Researcher: The target is CDP-6-deoxy-L-threo-D-glycero-4-hexulose-3-dehydrase reductase from Betaproteobacteria, possibly a single domain of it.

Target sequence: MGSFFLREESDKPIVLIASGTGFAPVKGIIEHAIHHGITRPMQFYWGARTKADLYMSELAEGWAAAHPNIRYIPVLSEALPEDGWTGRTGFVHQAVLEDFADLSGHQVYACGAPVMVEAAHGTFIRERGLPEDEFFSDAFFLAKDMAAASKYTSC

Starting binder: QNNFNLNGKISKEAFIEILREKAYDFMDSFLADDVVDGAYYRFRRYGLLDSPVTAEDMIRFLDEFEAENEDKYEDPEELFFAMLRYLARKFAQ

Computed backbone of the complex, before any changes:
Amino acid sequence: MGSFFLREESDKPIVLIASGTGFAPVKGIIEHAIHHGITRPMQFYWGARTKADLYMSELAEGWAAAHPNIRYIPVLSEALPEDGWTGRTGFVHQAVLEDFADLSGHQVYACGAPVMVEAAHGTFIRERGLPEDEFFSDAFFLAKDMAAASKYTSC
Amino acid sequence: QNNFNLNGKISKEAFIEILREKAYDFMDSFLADDVVDGAYYRFRRYGLLDSPVTAEDMIRFLDEFEAENEDKYEDPEELFFAMLRYLARKFAQ
């Protein structure tokens, strides 16, 4: 129930899922991996309502352009007509389910709105075989209530 | 139902059903189903379901929190997750 950090003892491929400002802790994990030369496959999904809400999308595109082990998939749930969006749409956890028939060999790192985190949590375990101990996020009820170091949490 | 509690503790089936019924009031039903699965696995992983909380206790906790706090949240999802945090505290005691 602790910290949101990369489990470096594992060689497993990584799925990262963020919604809204949950991007910031996920950015920390990705940049840590880049800085330390960790080349495990990382597929990063960032869900938002509209294109403007992907407020650092260029940074994430830059990671994917510079690092062959990183993929970036932005997902919009309520794209505006003026966004001209031709990318992925819908709920971000559903985009992961569409792309991965099997998560039994993966680790998942999730941060964002509690509704998205728990939907990913439940469906990845139930529907894709993700081991229960390979889903990482801050415990939304313990981090908030324990409040020790966790004043920043929706992650 | 006669199976709502086992050995004085809420059953898995009752926990999921009670929480699902509540979640339908706060979000789309298919999203609610996914979220309830996540909440169940989280309570289970933290050992919270070993608590002596009964199904009747859980219903009471959820109803009490909602009644006291419904006007404090603009977003129904925020109220639901505040309710879940409260529930987790009650299970942990």

Modeller: All structures and binding outcomes here are computer predictions rather than measurements.

Researcher: If I mutate the binder's Arg45 to Lys and Phe81 to Met, does binding go down?

Modeller: No, it is predicted to hold about steady. In helix 2, Lys45 trades contact with the target's Asp133 for a salt bridge to Glu132. In helix 4, Met81 keeps the target's Pro114, Val115 and Glu118 but exchanges Phe140 for Phe141. These trades may roughly cancel. The starting design remains the template, our best so far.

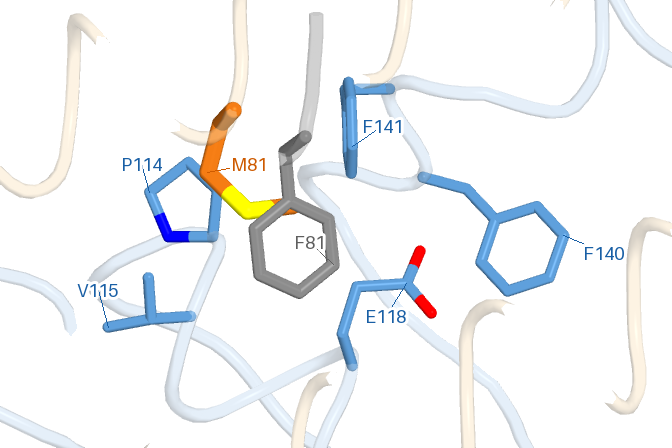
Phe81 to Met near the target's Pro114, Val115, Glu118, Phe140 and Phe141, with the old side chain gray, the new one orange and target residues blue. Here and below, any dashes link polar atoms that lie close in one sampled model; the discussion ignores those that don't recur across predictions.

Researcher: Would a variant with Tyr41 to Glu and Arg85 to Tyr outcompete the template?

Modeller: No, it is predicted to lose badly, with no reliable binding pose. In the template, Tyr41 in helix 2 rests against the target's Gly122, Ile125 and Glu132, while Arg85 in helix 4 meets Phe140 and Phe141. A glutamate near the target's Glu132 could be repelled, but either mutation may be responsible.

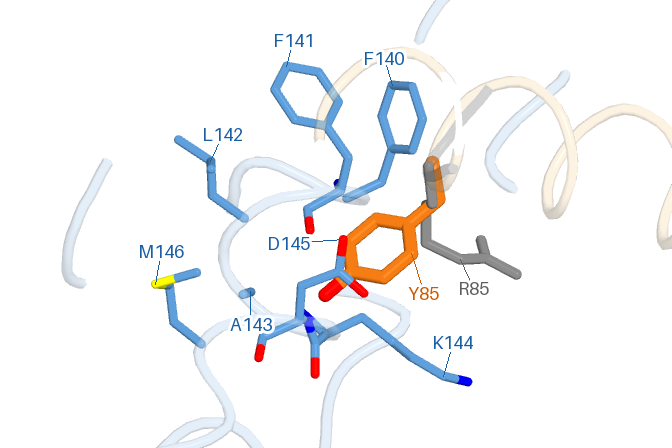
Arg85 to Tyr, overlaid on the template's pose, beside the target's Phe140, Phe141 and Asp145.

Researcher: Is Phe30 to Glu with Gly38 to Ser neutral for binding?

Modeller: No, it is predicted to be beneficial, and the pair enters the template. Both lie in helix 2. Glu30 still touches the target's Phe91, as Phe30 did. Gly38 offered only a backbone hydrogen bond to the target's His121, whereas Ser38 nestles against Glu118 and His121 and hydrogen-bonds to both. A small hydroxyl seems to suit that polar spot, though neither mutation is tested alone.

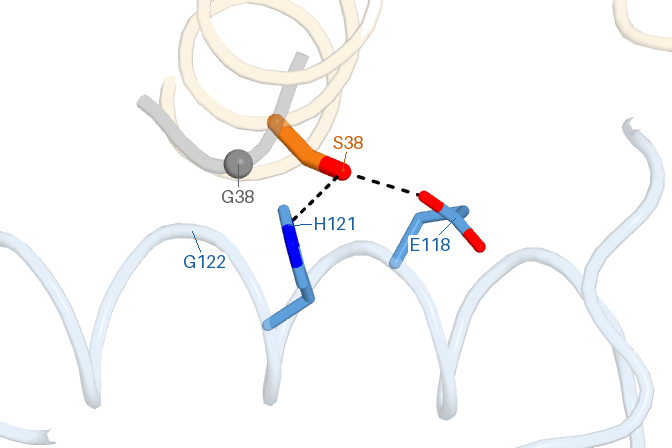
Gly38 to Ser beside the target's Glu118, His121 and Gly122.

Researcher: If I now introduce Phe81 to Met alone, does binding go down?

Modeller: Yes, predicted binding drops, so Phe81 stays. Methionine keeps the target's Pro114 and Val115 and reaches Leu142, but gives up Glu118 and Phe140. In this setting, the flexible chain apparently covers the patch less well than the ring.

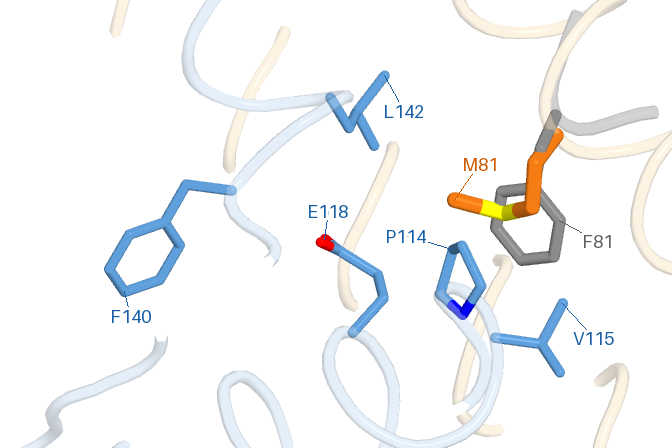
Phe81 to Met among the target's Pro114, Val115, Glu118, Phe140 and Leu142.

Researcher: Would Asp28 to Ser with Tyr41 to Trp beat the template?

Modeller: No, it is expected to fall far behind. Loop position 28 only grazes the target's Phe91 either way. Tyr41 lies across the target's His121, Gly122, Ile125 and Arg126; Trp41 keeps only His121 of these and adds Glu132. The binder's Arg44 also loses its salt bridge to that glutamate. The larger ring may fit poorly, although the serine could contribute.

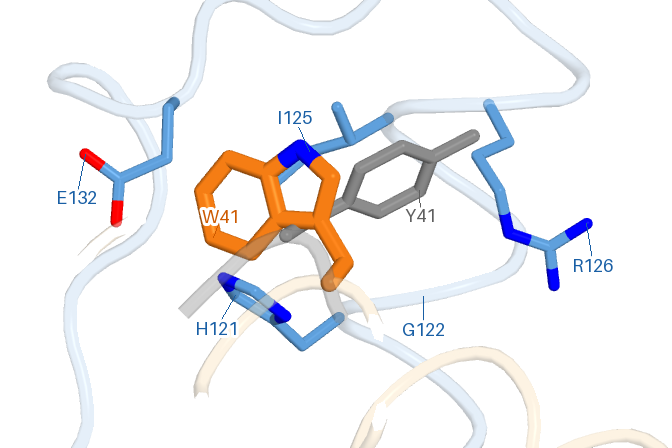
Tyr41 to Trp near the target's His121, Gly122, Ile125, Arg126 and Glu132.

Researcher: Are Asp28 to Pro and Pro52 to Glu together a neutral change?

Modeller: No, they are detrimental in the prediction. Both sit in loops. Pro28 loses a faint contact with the target's Phe91, and position 52 has no lasting target contact before or after. The binder's Val35 also slips off the target's Ala119. These contacts explain little; adding and removing prolines may alter the loops' shapes.

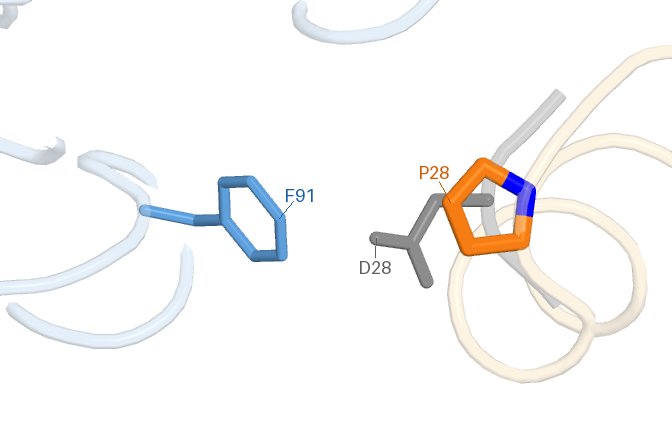
Asp28 to Pro near the target's Phe91.

Researcher: Does binding fall if I change Leu48 to Pro?

Modeller: Yes, the predicted drop is large. Leu48, in the loop after helix 2, touches the target's Ala149, while proline makes no stable contact. The binder's Ser38 also loses packing against the target's His121, and the binder's Arg44 loses its salt bridge to Glu132. Proline's restricted backbone may disturb how the preceding helix sits.

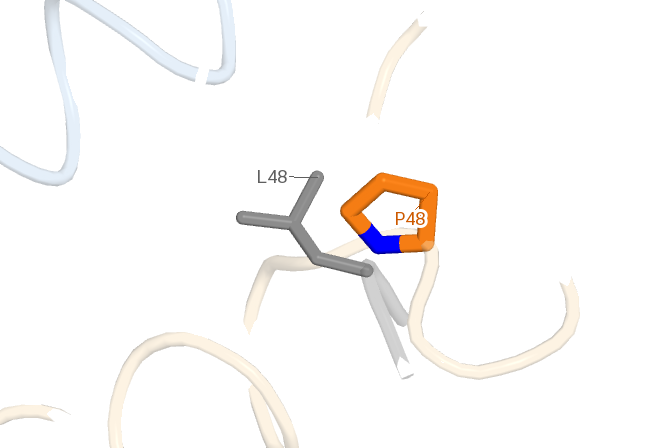
Leu48 to Pro, with the old binder overlaid on the new pose and no target residue close enough to draw.

Researcher: Would the Arg42 to Asp variant outcompete the template?

Modeller: No, it is predicted to lose heavily and finds no convincing pose. Arg42, in helix 2, forms a salt bridge with the target's Glu118 and leans on His121 and Phe141. Aspartate is much shorter and reverses the charge, probably replacing attraction with repulsion.

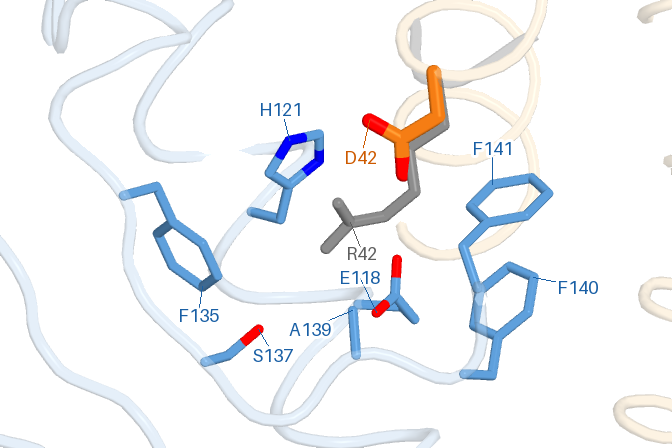
Arg42 to Asp, overlaid on the template's pose, near the target's Glu118, His121 and Phe141.

Researcher: Is Arg42 to Phe with Arg85 to Gln neutral?

Modeller: No, the model finds it highly detrimental, leaving the pose uncertain. Phenylalanine might suit the target's nearby rings, but it cannot form a salt bridge with Glu118. Since the binder's Arg85 only brushes the target's Phe140 in this template, I suspect position 42, without being able to separate the two.

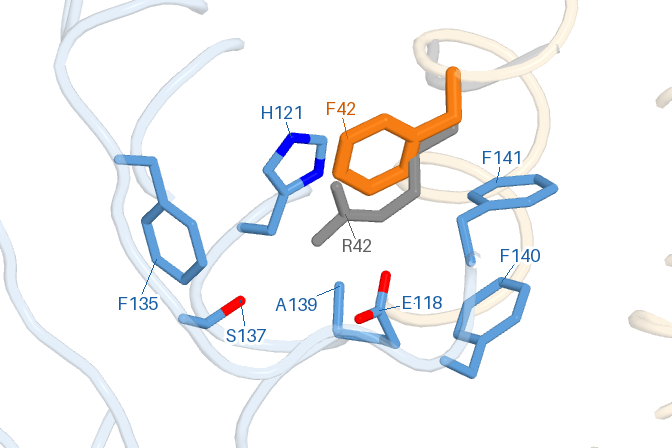
Arg42 to Phe, overlaid on the template's pose, near the target's Glu118, His121, Phe140 and Phe141.

Researcher: If I mutate the binder's Leu31 to Gln and its own Phe91 to Leu, does binding go down?

Modeller: Yes, sharply in the prediction, and no dependable pose emerges. Leu31 in helix 2 sits against the target's Phe91 and Val115, a greasy patch likely to disfavor a polar amide. The binder's Phe91, in helix 4, has no consistent target contact, but replacing it might affect the fold.

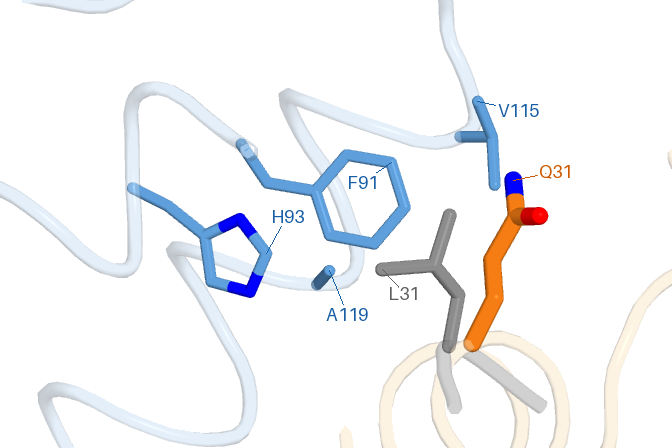
Leu31 to Gln, overlaid on the template's pose, near the target's Phe91, His93, Val115 and Ala119.

Researcher: Would Asp34 to Gly with Arg42 to Lys win against the template?

Modeller: Yes, it plausibly would, by the prediction, and both mutations carry forward. Asp34 in helix 2 touches the target's Ala119 and Thr123 but lies near the like-charged Glu127. Glycine removes that charge and only skims the surface. Lys42 retains the salt bridge to the target's Glu118 and contact with His121 and Phe141, adding Phe140, Leu142 and a hydrogen bond to Phe141's backbone. Either change could account for the gain. Meanwhile, the binder's Phe81 and Leu84 lose the target's Phe140.

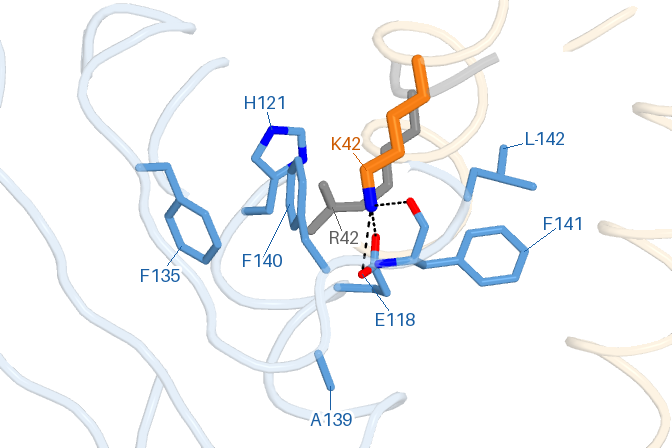
Arg42 to Lys among the target's Glu118, His121, Phe140, Phe141 and Leu142.

Researcher: On this template, is Phe81 to Met neutral?

Modeller: No, here it is predicted to help, and it joins the template. Met81 keeps the target's Pro114, Val115 and Glu118 and moves from Phe141 to Phe140. The binder's Leu84 regains that same ring and Arg85 hydrogen-bonds to its backbone, though Lys42 loses some of its new contacts. Methionine lost the target's Phe140 in both earlier variants and gains it here, so its value seems to depend on its neighbors.

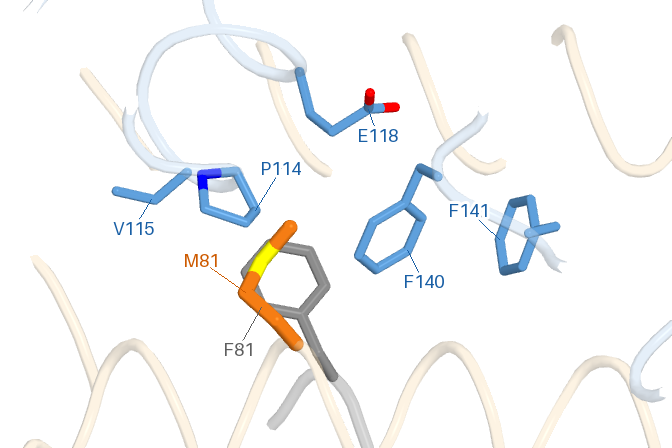
Phe81 to Met beside the target's Pro114, Val115, Glu118, Phe140 and Phe141.

Researcher: If I introduce Lys42 to Ala and Leu84 to Phe, does binding weaken?

Modeller: Yes, it is predicted to weaken greatly, and the binder shifts position. Ala42 loses the salt bridge to the target's Glu118 and merely grazes Leu142. In helix 4, Leu84 touches the target's Phe140 and Phe141, whereas Phe84 meets Phe141 and Leu142. The missing charge fits the earlier losses at position 42, but the added bulk could also matter.

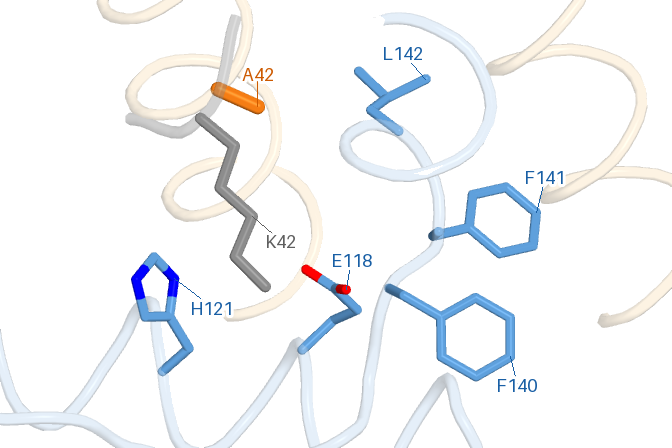
Lys42 to Ala near the target's Glu118, His121, Phe140, Phe141 and Leu142.

Researcher: Would Lys42 to Tyr alone outcompete the template?

Modeller: No, it is expected to lose by a wide margin, again with a shifted pose. Tyr42 hydrogen-bonds to the target's His121 and reaches Leu142, Ala143 and Met146, but abandons Glu118 and Phe141. Those new contacts apparently cannot replace a long, positive side chain paired with the glutamate.

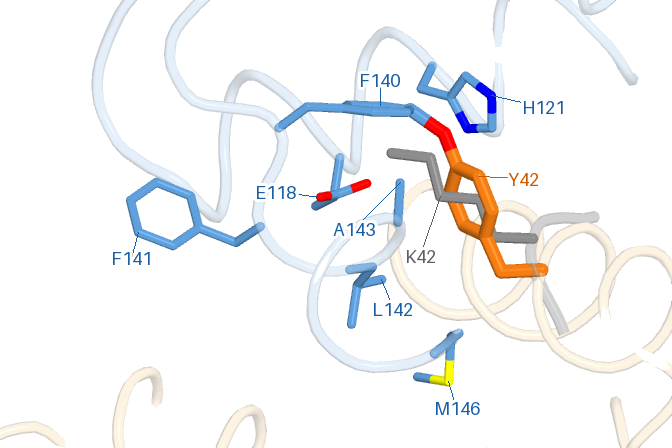
Lys42 to Tyr near the target's Glu118, His121, Phe141, Leu142, Ala143 and Met146.

Researcher: Is Asp37 to Tyr with Arg85 to Trp a neutral change?

Modeller: No, it lowers predicted binding. Tyr37 in helix 2 still touches the target's Gly122 and Arg126 but forfeits aspartate's salt bridge to that arginine. Trp85 reaches the target's Phe141, Leu142 and Met146 while losing the packing and backbone hydrogen bond at Phe140. The aromatic packing seems not to repay the lost polar interactions.

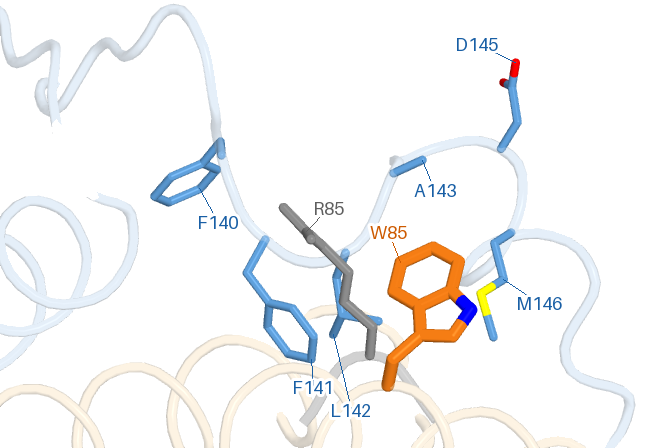
Arg85 to Trp near the target's Phe140, Phe141, Leu142 and Met146.

Researcher: Does binding go down with Met27 to Phe and Tyr46 to Ile?

Modeller: Yes, the computed drop is steep. Loop position 27 touches the target's Val115 either way. Tyr46 in helix 2 rests on the target's Met146, which the shorter isoleucine hardly reaches. The binder's Met81 also loses the target's Pro114 and Glu118, and the binder's Leu84 loses Phe140. Either mutation might be unsettling helix 4.

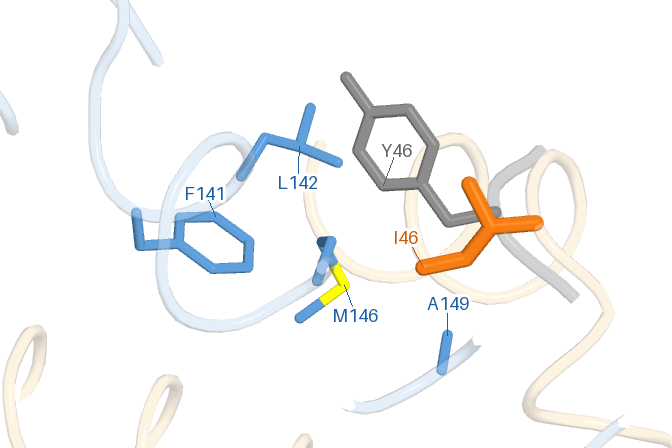
Tyr46 to Ile near the target's Phe141, Leu142, Met146 and Ala149.

Researcher: Would Glu30 to Asn with Val35 to Met beat the template?

Modeller: No, it is predicted to do far worse. Asn30 keeps glutamate's contacts with the target's Phe91, His93 and Gln94, even adding a hydrogen bond to Gln94. Further along helix 2, Met35 keeps the target's Glu118 but trades Ala119 for Val115, which the binder's Met27 and Leu31 both lose. The longer side chain may crowd them out, though it is not tested alone.

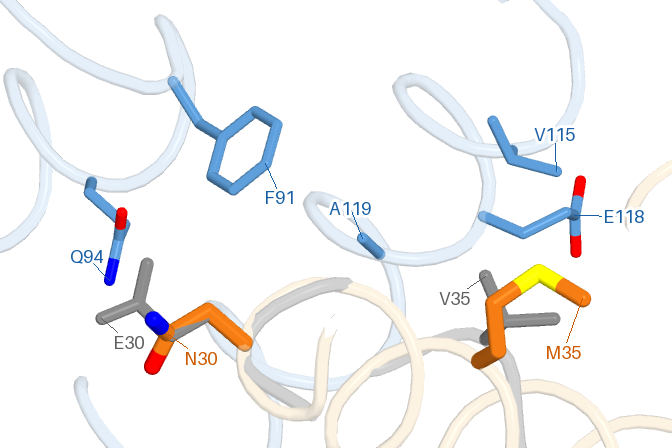
Glu30 to Asn and Val35 to Met near the target's Phe91, Gln94, Val115, Glu118 and Ala119.

Researcher: Which design is best overall?

Modeller: The one carrying Phe30 to Glu, Asp34 to Gly, Gly38 to Ser, Arg42 to Lys and Phe81 to Met. It is predicted to bind far better than the start, with a confidently modelled interface.

Final binder: QNNFNLNGKISKEAFIEILREKAYDFMDSELADGVVDSAYYKFRRYGLLDSPVTAEDMIRFLDEFEAENEDKYEDPEELFMAMLRYLARKFAQ

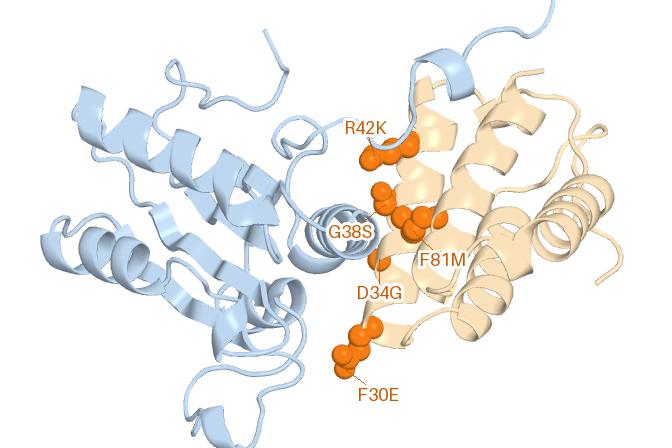
The final complex, with the target pale blue, the binder pale orange and side chains that differ from the start as orange spheres.

Researcher: What does this target want from a binder?

Modeller: Most clearly, the predictions favor lysine or arginine at binder position 42, paired with the target's Glu118. Around it, helix 2 offers a small hydroxyl at 38 for the target's Glu118 and His121, tyrosine at 41 for His121 and Ile125, and charges at 37 and 44 complementing Arg126 and Glu132. Glycine at 34 avoids an acid near the target's Glu127.

They also favor hydrophobic side chains that fit closely: the binder's Met27 and Leu31 over the target's Val115, a compact valine at 35, and Tyr46 and Leu48 against the target's Met146. In helix 4, the binder's Met81, Leu84 and Arg85 gather around the target's Phe140, with methionine favored only once the changes at 34 and 42 are present.

The predictions argue against removing the positive charge at 42 or putting proline at 48. More tentatively, because these mutations come in pairs, they disfavor a polar residue at 31, an acid at 41, a shorter side chain at 46 and extra bulk at 35, 37, 41, 84 or 85.